Antibody mutations against a Rhodoferax CGNR zinc finger domain-containing protein

The target is a CGNR zinc finger domain-containing protein from Rhodoferax sp., or possibly one domain of it, with this sequence: MPTLETAGDLGHLGHLQQFVNTWSIPNDTRVVTDVLPGLLGDSAAWNALFPFALGAQDSHAAMLRLRDDLRATIADPSCLQGTLNAWLQKAALGMAVKVQDGLPVLHTTNPRHSAQGAILVIAMEAIGRGDWVRLKCCADCQWCFFDSSKNRSKRWCGMSKGGPEGRACGTIAKVRSFRERQKGA

The site is mostly helical. It takes in P37, G38 and G41, a stretch from H60 to R71 that includes the charged R65, D68 and D69, and another from G82 to K90. Loops add W23, V31, V32 and D34. Every structure and binding effect described here is a computational prediction, and none has been measured.

The binder is an antibody Fv, numbered sequentially along each chain, and it starts as: VH: EVKLVESGGGLVQPGGSLRLSCATSGFTFSSYHMAWVRQPPGKALEWLAFIYTGEPPTTTDYSASVKGRFTISRDNSQSILYLQMNTLRAEDSATYYCARVKLLGLELDYWGQGTLVTVSA VL: QVLMTQTPLSLPVSLGDQASISCRSSQSVSLLDVLNYLEWYLQKPGQSPKLLIYKASNRDSGVPDRFSGSGSGTDFTLKISRVEAEDLGVYYCFQTYELPFTFGGGTKLEIK

A model of the two together, with the target as the first chain:
């Protein structure tokens, strides 16, 4: 598995981030790389990365589709409601009340114990906390990152990965825009 | 320019084998899932198989009509998709197309021109 | 297996007519009428198929706006508002909701 951004204080949201970043455009190669099919065919590799197991309803096509649809909602929040509600219906998630530190708390549950459901629980809880809006796809390499900036204004992941000729994502995009304006002028 | 070119079709007897190739250019082959689709003369299209991105062995899916007889494979270093067809039957006679799967989807956005396979005694 | 039934099998038209092609699936190929895993392809005479519409209603790049797709669940429609000679050929719907993925039987759009 390529190096993924550390979850830090993200908790389970870090696992969602890892899941959507199974599709990536590494700066050192600029070649689209998708490691999800390999993980889906190797339960030991899957279990090493994720605290939730693949179940019978987690077909290869369904998991690839979920990853792609989640990336689309992170890239374009206007399709969030339709896309997530459709997946929530398919996953058949539940609600439960628990008492934590003497207080009632609502939890989203995953009664089918599917990986699809587990990922969707993480997404729902991130939305409930207000954290979802800070997930973004990098404008250059499309890496999903958590934007902790004050105004939620970051457009690039800031990665500077690769060999001697690697560049940070924002730098590459700015150089391209400058060159295109020089051609058009 | 995206280009897919099938080859390896021809006349084969029932029970025989044939390997189709799809040479690709104009895109980074290793980044795309790929498909085979066939069309018997004068009939509808039939999806046969997907092979997902990644280094072999990678994930594949097959239609029931060819599972166990056909093997989809890829060589990412040469940018070539293959279909190994064993135990051929008369109903396998068709034009065979390779197709590229669109990024972040399952749509078939580019197709080759096809190669004809005829299974006949 | 999801069966895809297209009607009509043949659709004779005059140039400039509106054309409407139906595709019906044996079970839903949609999640909540929002995620429609249905595509339309056109195969012109002597050519390989080309993608026209994906996710039921989105035109692929370069597809003229006289093509429109609609529907959800089990019922889908492709409309051509003003048929041109370049639109003639066989139209196929294709579902990618459930393995095995399946095409419809085709609808031939031809001059009457």
């Amino acid at each position: 598995m390529p190096t993924l951004e550390t979850a830090g204080d993200l908790g389970h949201l870090g696992h969602l981030q890892q899941f959507v970043n199974t599709w990536s455009i590494p700066n050192d190669t600029r070649v689209v790389t998708d490691v999800l099919p390999g993980l889906l065919g190797d339960s030991a590799a899957w279990n090493a990365l994720f605290p939730f197991a693949l179940g019978a309803q987690d077909s290869h096509a369904a998991m690839l589709r979920l990853r792609d649809d989640l990336r689309a909602t992170i890239a374009d929040p206007s399709c969030l409601q339709g896309t997530l509600n459709a997946w929530l219906q398919k996953a058949a998630l539940g609600m439960a009340v628990k008492v934590q530190d003497g207080l009632p708390v609502l939890h989203t549950t995953n009664p089918r114990h599917s990986a699809q459901g587990a990922i969707l629980v993480i997404a729902m809880e991130a939305i409930g906390r207000g954290d979802w809006v800070r997930l973004k796809c990098c404008a250059d390499c499309q890496w999903c990152f958590f934007d902790s900036s004050k105004n939620r204004s970051k457009r690039w992941c800031g990665m500077s990965k690769g060999g001697p000729e690697g560049r940070a994502c924002g730098t590459i995009a700015k150089v391209r825009s400058f060159r295109e304006r020089q051609k058009g002028a | 320019e995206v280009k897919l070119v099938e080859s390896g079709g021809g006349l084969v007897q029932p029970g025989g084998s044939l390997r189709l190739s799809c040479a690709t250019s104009g895109f980074t082959f290793s980044s795309y899932h790929m498909a085979w689709v066939r069309q018997p003369p004068g009939k509808a299209l039939e999806w046969l198989a997907f092979i997902y991105t990644g280094e072999p062995p990678t994930t594949t899916d097959y239609s029931a009509s060819v599972k166990g007889r056909f093997t989809i494979s890829r060589d990412n270093s040469q940018s070539i998709l293959y279909l190994q067809m064993n135990t051929l039957r008369a109903e396998d006679s068709a034009t065979y197309y390779c197709a590229r799967v669109k990024l972040l989807g399952l749509e078939l956005d580019y197709w080759g021109q096809g190669t004809l396979v005829t299974v006949s005694a | 297996q999801v069966l895809m039934t297209q009607t009509p099998l043949s659709l004779p038209v005059s140039l400039g007519d509106q054309a409407s092609i139906s595709c019906r699936s044996s079970q839903s190929v949609s999640l909540l009428d929002v995620l429609n895993y249905l595509e339309w392809y056109l195969q012109k005479p002597g050519q390989s198929p080309k993608l026209l519409i994906y996710k039921a209603s989105n035109r692929d790049s370069g597809v003229p706006d006289r093509f429109s797709g609609s529907g959800s669940g089990t019922d889908f429609t492709l409309k051509i508002s003003r048929v041109e000679a370049e639109d003639l050929g066989v139209y196929y719907c294709f579902q990618t909701y459930e393995l095995p993925f399946t095409f419809g039987g085709g609808t031939k759009l031809e001059i009457k």

Binder residues are labelled heavy or light, and all others belong to the target. At the start, the heavy chain meets W23, V32, P37, H60, L64 and D68, while the light chain covers A61, R65, D69 and the G82 to K90 stretch.

The first design carries light Y37E, and its predicted binding is far worse than that of the start. Light Y37, in CDR-L1, lies against R65 and hydrogen bonds to D69. With glutamate there, the complex cannot be modelled reliably, so the new contacts are unknown. An acid might seem a natural partner for R65, but it probably brings negative charge close to D69, and it gives up the ring that rests on the arginine.

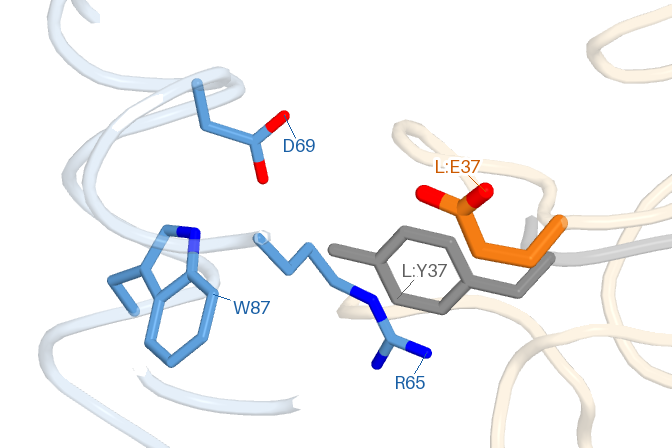
Light Y37E is shown with target R65, D69 and W87, with the old side chain in gray, the new one in orange and the target's residues in blue. These views use one predicted model apiece and draw its polar contacts as dashes; the discussion ignores those that don't recur across predictions.

Should the binder carry light Y37D, its affinity is expected to fall far below that of the start. Again no trustworthy arrangement of the complex emerges. Aspartate has the charge of glutamate and even less reach, so the likely problem is the same: neither acid can stand in for tyrosine against both R65 and D69. The starting design stays the best so far.

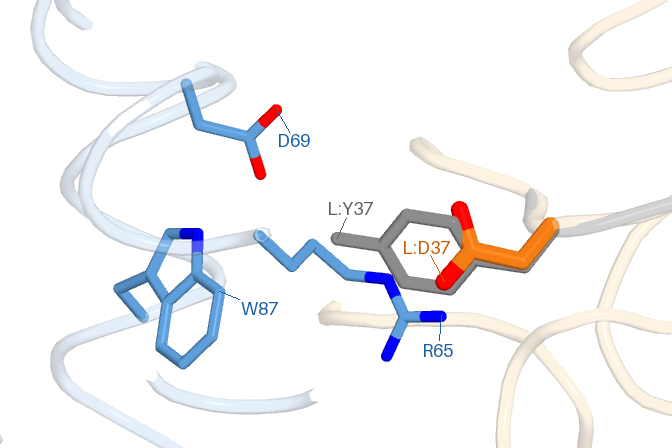
Light Y37D, laid onto the earlier design's pose, is shown with target R65, D69 and W87.

A design with light L32G is predicted to outperform the start by a wide margin. The leucine, also in CDR-L1, sits against N85, A86 and Q89, whereas glycine only grazes A86 and Q89. Less contact does not by itself explain a gain. The leucine may crowd this helix, or glycine may let the loop adopt a backbone shape that suits its neighbours. Light L32G is carried forward.

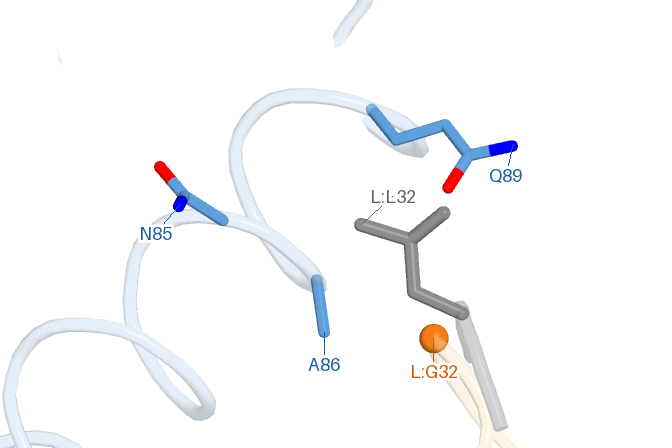
Light L32G is shown with target N85, A86 and Q89.

With heavy E55D, predicted binding is better than in the best design so far. This CDR-H2 residue makes no lasting contact with the target as either glutamate or aspartate, and the mutation keeps the charge while shortening the side chain. Elsewhere, heavy L106 in CDR-H3 comes to rest on A61. The benefit may therefore be indirect, through a small change in how the heavy chain sits. Heavy E55D is kept.

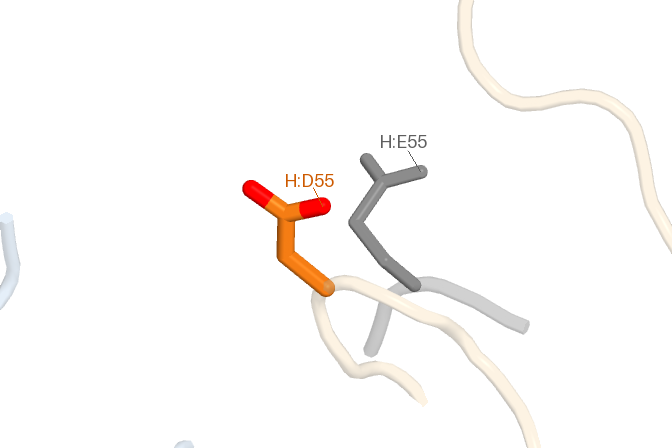
Heavy E55D is shown, with no target residue close enough to be drawn.

If the binder takes heavy S31D, its computed affinity drops sharply. The CDR-H1 serine nestles against V32 and hydrogen bonds to its backbone, while aspartate holds no steady contact at all. Heavy L103 also leaves V32, and light L35 leaves D69. A small hydroxyl can approach a backbone beside a nonpolar side chain, where a carboxylate is probably too costly to strip of water. The serine stays.

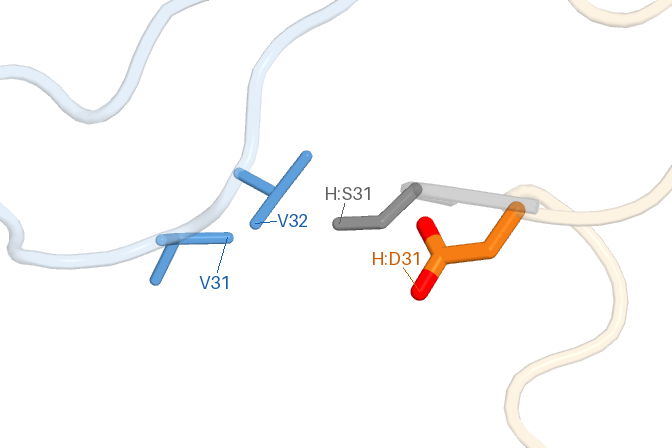
Heavy S31D is shown with target V31 and V32.

The next design combines heavy L103N with light L99D and is predicted to outperform the best design so far. At heavy 103, in CDR-H3, a leucine lying on V32 gives way to an asparagine that just brushes W23 and V32. Light 99, in CDR-L3, stays clear of the target before and after. Both mutations replace a hydrophobic side chain with a polar one, which may suit partly exposed positions, but the contacts do not account for the gain and neither mutation is tested alone. Both are carried forward.

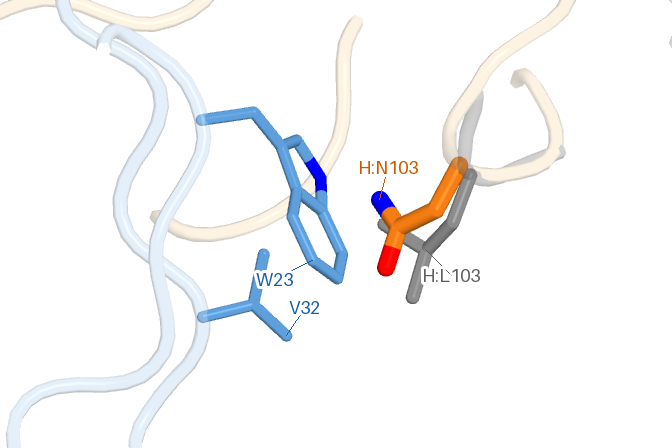
Heavy L103N is shown with target W23 and V32.

For light Y97F, predicted binding is about equivalent to that of the best design so far. The CDR-L3 tyrosine hydrogen bonds to R65 through its backbone, and the phenylalanine has no persistent contact. Since the mutation removes only a side-chain hydroxyl, the lost bond presumably reflects a small shift of the loop. Neither the hydroxyl nor that bond appears essential, and the mutation is not adopted.

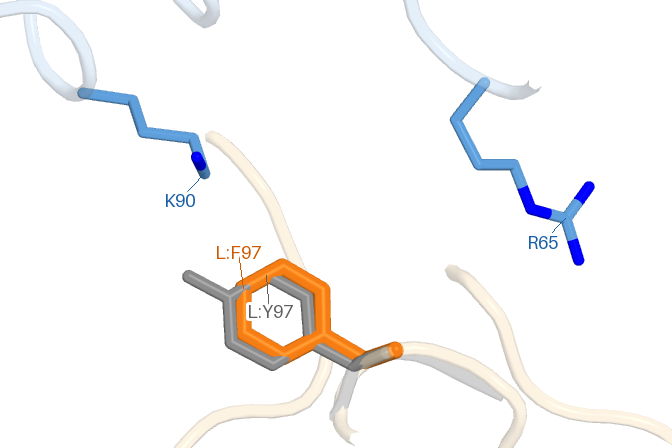
Light Y97F is shown with target R65 and K90.

Should the binder carry heavy N103V and light L31E together, its affinity is expected to fall steeply. Valine at heavy 103 keeps a faint touch on W23 and loses the one on V32. In CDR-L1, light L31 lies across A86, W87 and K90, and glutamate keeps A86 and W87 but loses K90, forming no salt bridge with it. Placing a charge against alanine and tryptophan is a plausible cause, although the pairing prevents a firm assignment. Neither mutation is kept.

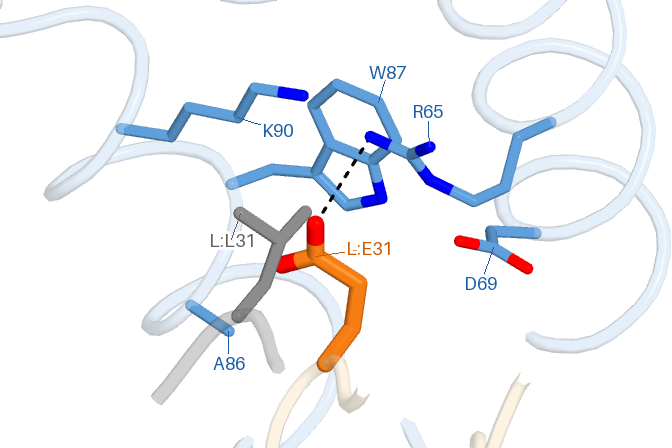
Light L31E is shown with target R65, D69, A86, W87 and K90.

A design with heavy H33W and light Y37Q is predicted to underperform the best design so far by a large margin. The CDR-H1 histidine lightly touches D34, P37 and L64, while tryptophan settles on L64 alone. Glutamine at light 37 only skims R65 and makes no bond to D69. Heavy T59 gains contact with G41 and light Y97 with K90, but heavy S31 lets go of V32 and heavy T53 loses its hydrogen bond to the D34 backbone. The bulky tryptophan may displace the heavy loops, and the loss of tyrosine echoes the earlier light 37 designs, so either or both could be responsible. Both are set aside.

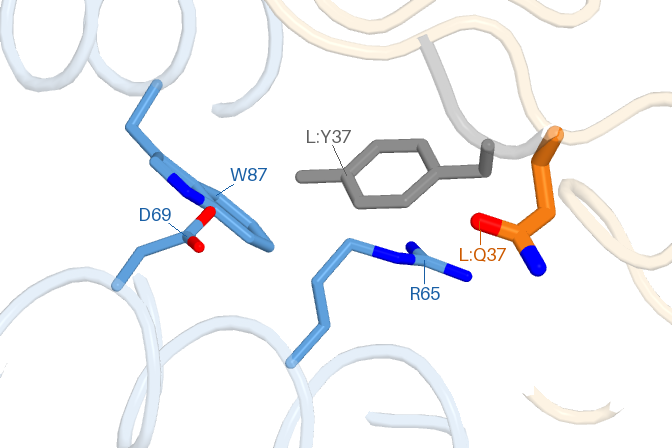
Light Y37Q is shown with target R65, D69 and W87.

With heavy T59L, predicted binding is about the same as in the best design so far. The CDR-H2 threonine hydrogen bonds to the P37 backbone and sits against P37 and H60. Leucine gives up the bond, keeps both neighbours and reaches L40, while heavy Y52 slips off H60. Added nonpolar contact seems roughly to offset what is lost, and threonine is retained.

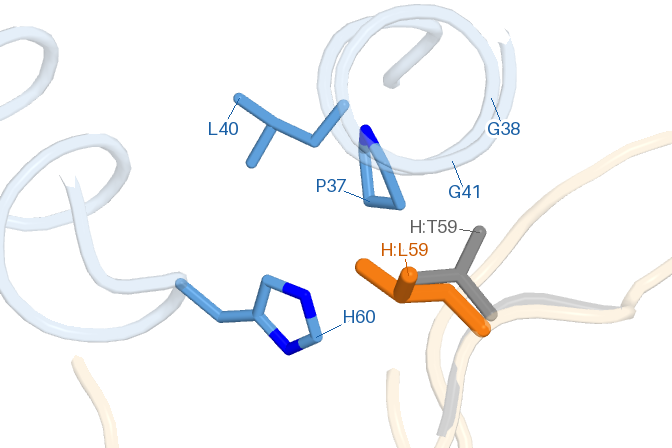
Heavy T59L is shown with target P37, G38, L40, G41 and H60.

If the binder carries heavy Y52H, its modelled affinity falls a long way. This CDR-H2 tyrosine spans P37, H60 and L64, whereas histidine reaches only P37. Heavy D61, in the framework, also loses its hydrogen bond and contact with H60, and heavy L106 leaves A61. Heavy H33 newly meets and bonds to D34, without making up the difference. The smaller, more polar ring probably cannot fill this largely nonpolar patch or support the contacts around it. Tyrosine stays.

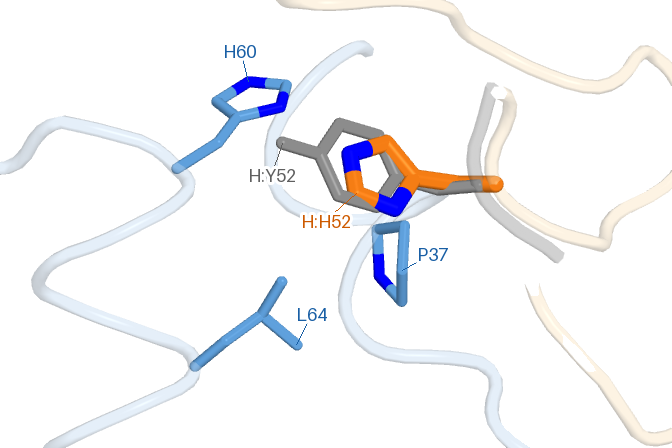
Heavy Y52H is shown with target P37, H60 and L64.

A design with heavy N103F is predicted to match the best design so far. Phenylalanine lies properly on W23 and V32, which asparagine only brushes, and heavy H33 again gains contact and a hydrogen bond with D34. The ring suits these nonpolar residues chemically, yet the fuller interface brings no clear advantage. Close contact from heavy 103 appears to be optional, and asparagine remains.

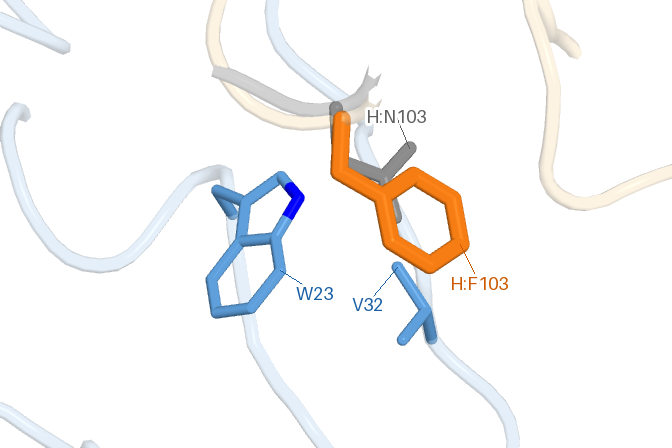
Heavy N103F is shown with target W23 and V32.

For heavy T53I with heavy N103Y, predicted binding is worse than in the best design so far. The CDR-H2 threonine hydrogen bonds to the D34 backbone, while isoleucine, lacking a hydroxyl, merely leans on D34. Tyrosine at heavy 103 rests on V32 and no longer touches W23. Because the similar phenylalanine is tolerated there, the lost threonine bond is the likelier cause, though neither mutation is isolated. The pair is dropped.

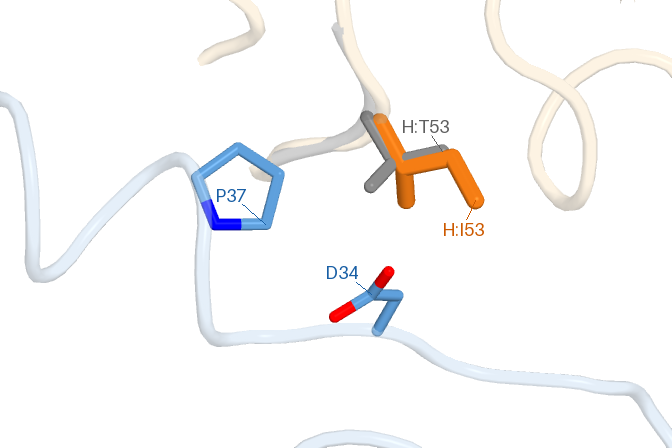
Heavy T53I is shown with target D34 and P37.

Should the binder carry light Y97R, its affinity is expected to hold about steady. The backbone hydrogen bond to R65 disappears, and the arginine makes only glancing contact with K90. Even a positive charge near these basic residues has no evident cost, perhaps because the flexible side chain can point into solvent. As with phenylalanine, the position looks tolerant, and tyrosine is retained.

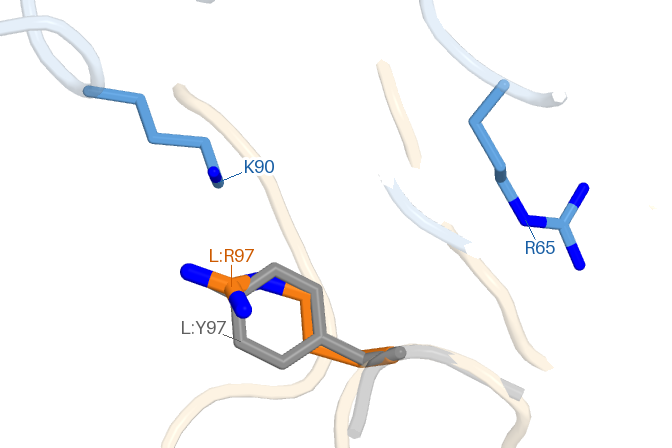
Light Y97R is shown with target R65 and K90.

A design with light K55R is predicted to bind about as well as the best design so far. The CDR-L2 lysine scarcely reaches D69. Arginine forms a salt bridge with it but also comes close to the like charge of R65, and light Y97 loses its backbone bond to R65. The attraction and the penalties plausibly cancel, and the mutation is not adopted.

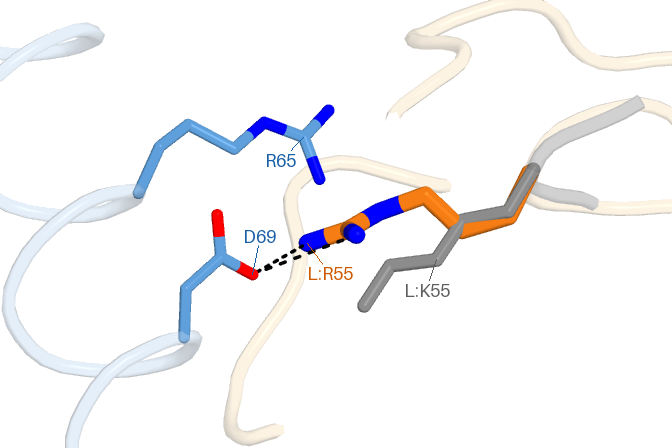
Light K55R is shown with target R65 and D69.

The best design overall carries heavy E55D and L103N with light L32G and L99D. It is predicted to bind far better than the start, with a confidently modelled interface, and its sequence is: VH: EVKLVESGGGLVQPGGSLRLSCATSGFTFSSYHMAWVRQPPGKALEWLAFIYTGDPPTTTDYSASVKGRFTISRDNSQSILYLQMNTLRAEDSATYYCARVKNLGLELDYWGQGTLVTVSA VL: QVLMTQTPLSLPVSLGDQASISCRSSQSVSLGDVLNYLEWYLQKPGQSPKLLIYKASNRDSGVPDRFSGSGSGTDFTLKISRVEAEDLGVYYCFQTYEDPFTFGGGTKLEIK

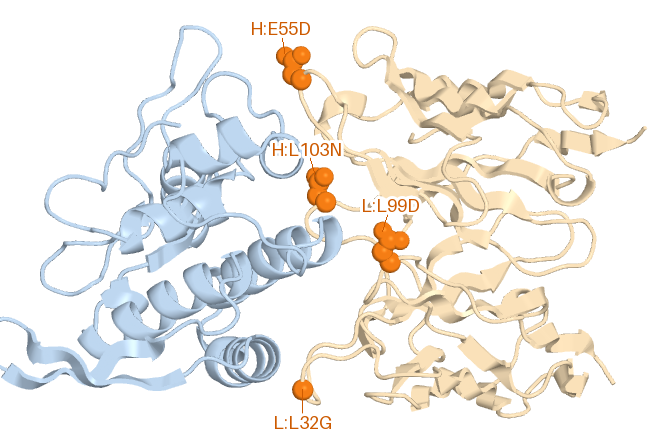
The whole final complex is shown with the target in pale blue, the binder in pale orange and the side chains that differ from the start as orange spheres.

Against this target, the predictions favor tyrosine at light 37, where it serves both R65 and D69, and tyrosine at heavy 52, across P37, H60 and L64. They favor a small hydroxyl side chain at heavy 31 for the V32 backbone. With less certainty, since the evidence comes from paired mutations, they also favor threonine at heavy 53 for the D34 backbone and leucine at light 31 on A86, W87 and K90. Further contacts come from heavy D61 on H60, heavy L104 on W23 and D68, heavy G105 on D68, heavy L106 and light F101 on A61, light T96 on R65, and light V34 and L35 on the helix around G82 to A86, though none of these is tested by mutation.

Around that core, the predictions prefer glycine to leucine at light 32, aspartate to glutamate at heavy 55, and heavy N103 with light D99 to the original leucines. Heavy 59, heavy 103, light 55 and light 97 each accept some substitution, but added nonpolar contact or a new salt bridge there brings no predicted gain. The mutations to avoid are acids at light 37 or heavy 31, histidine at heavy 52 and, probably, a charge at light 31. Any charge placed near R65 or D69 has to suit both, because a side chain that reaches one is likely to feel the other.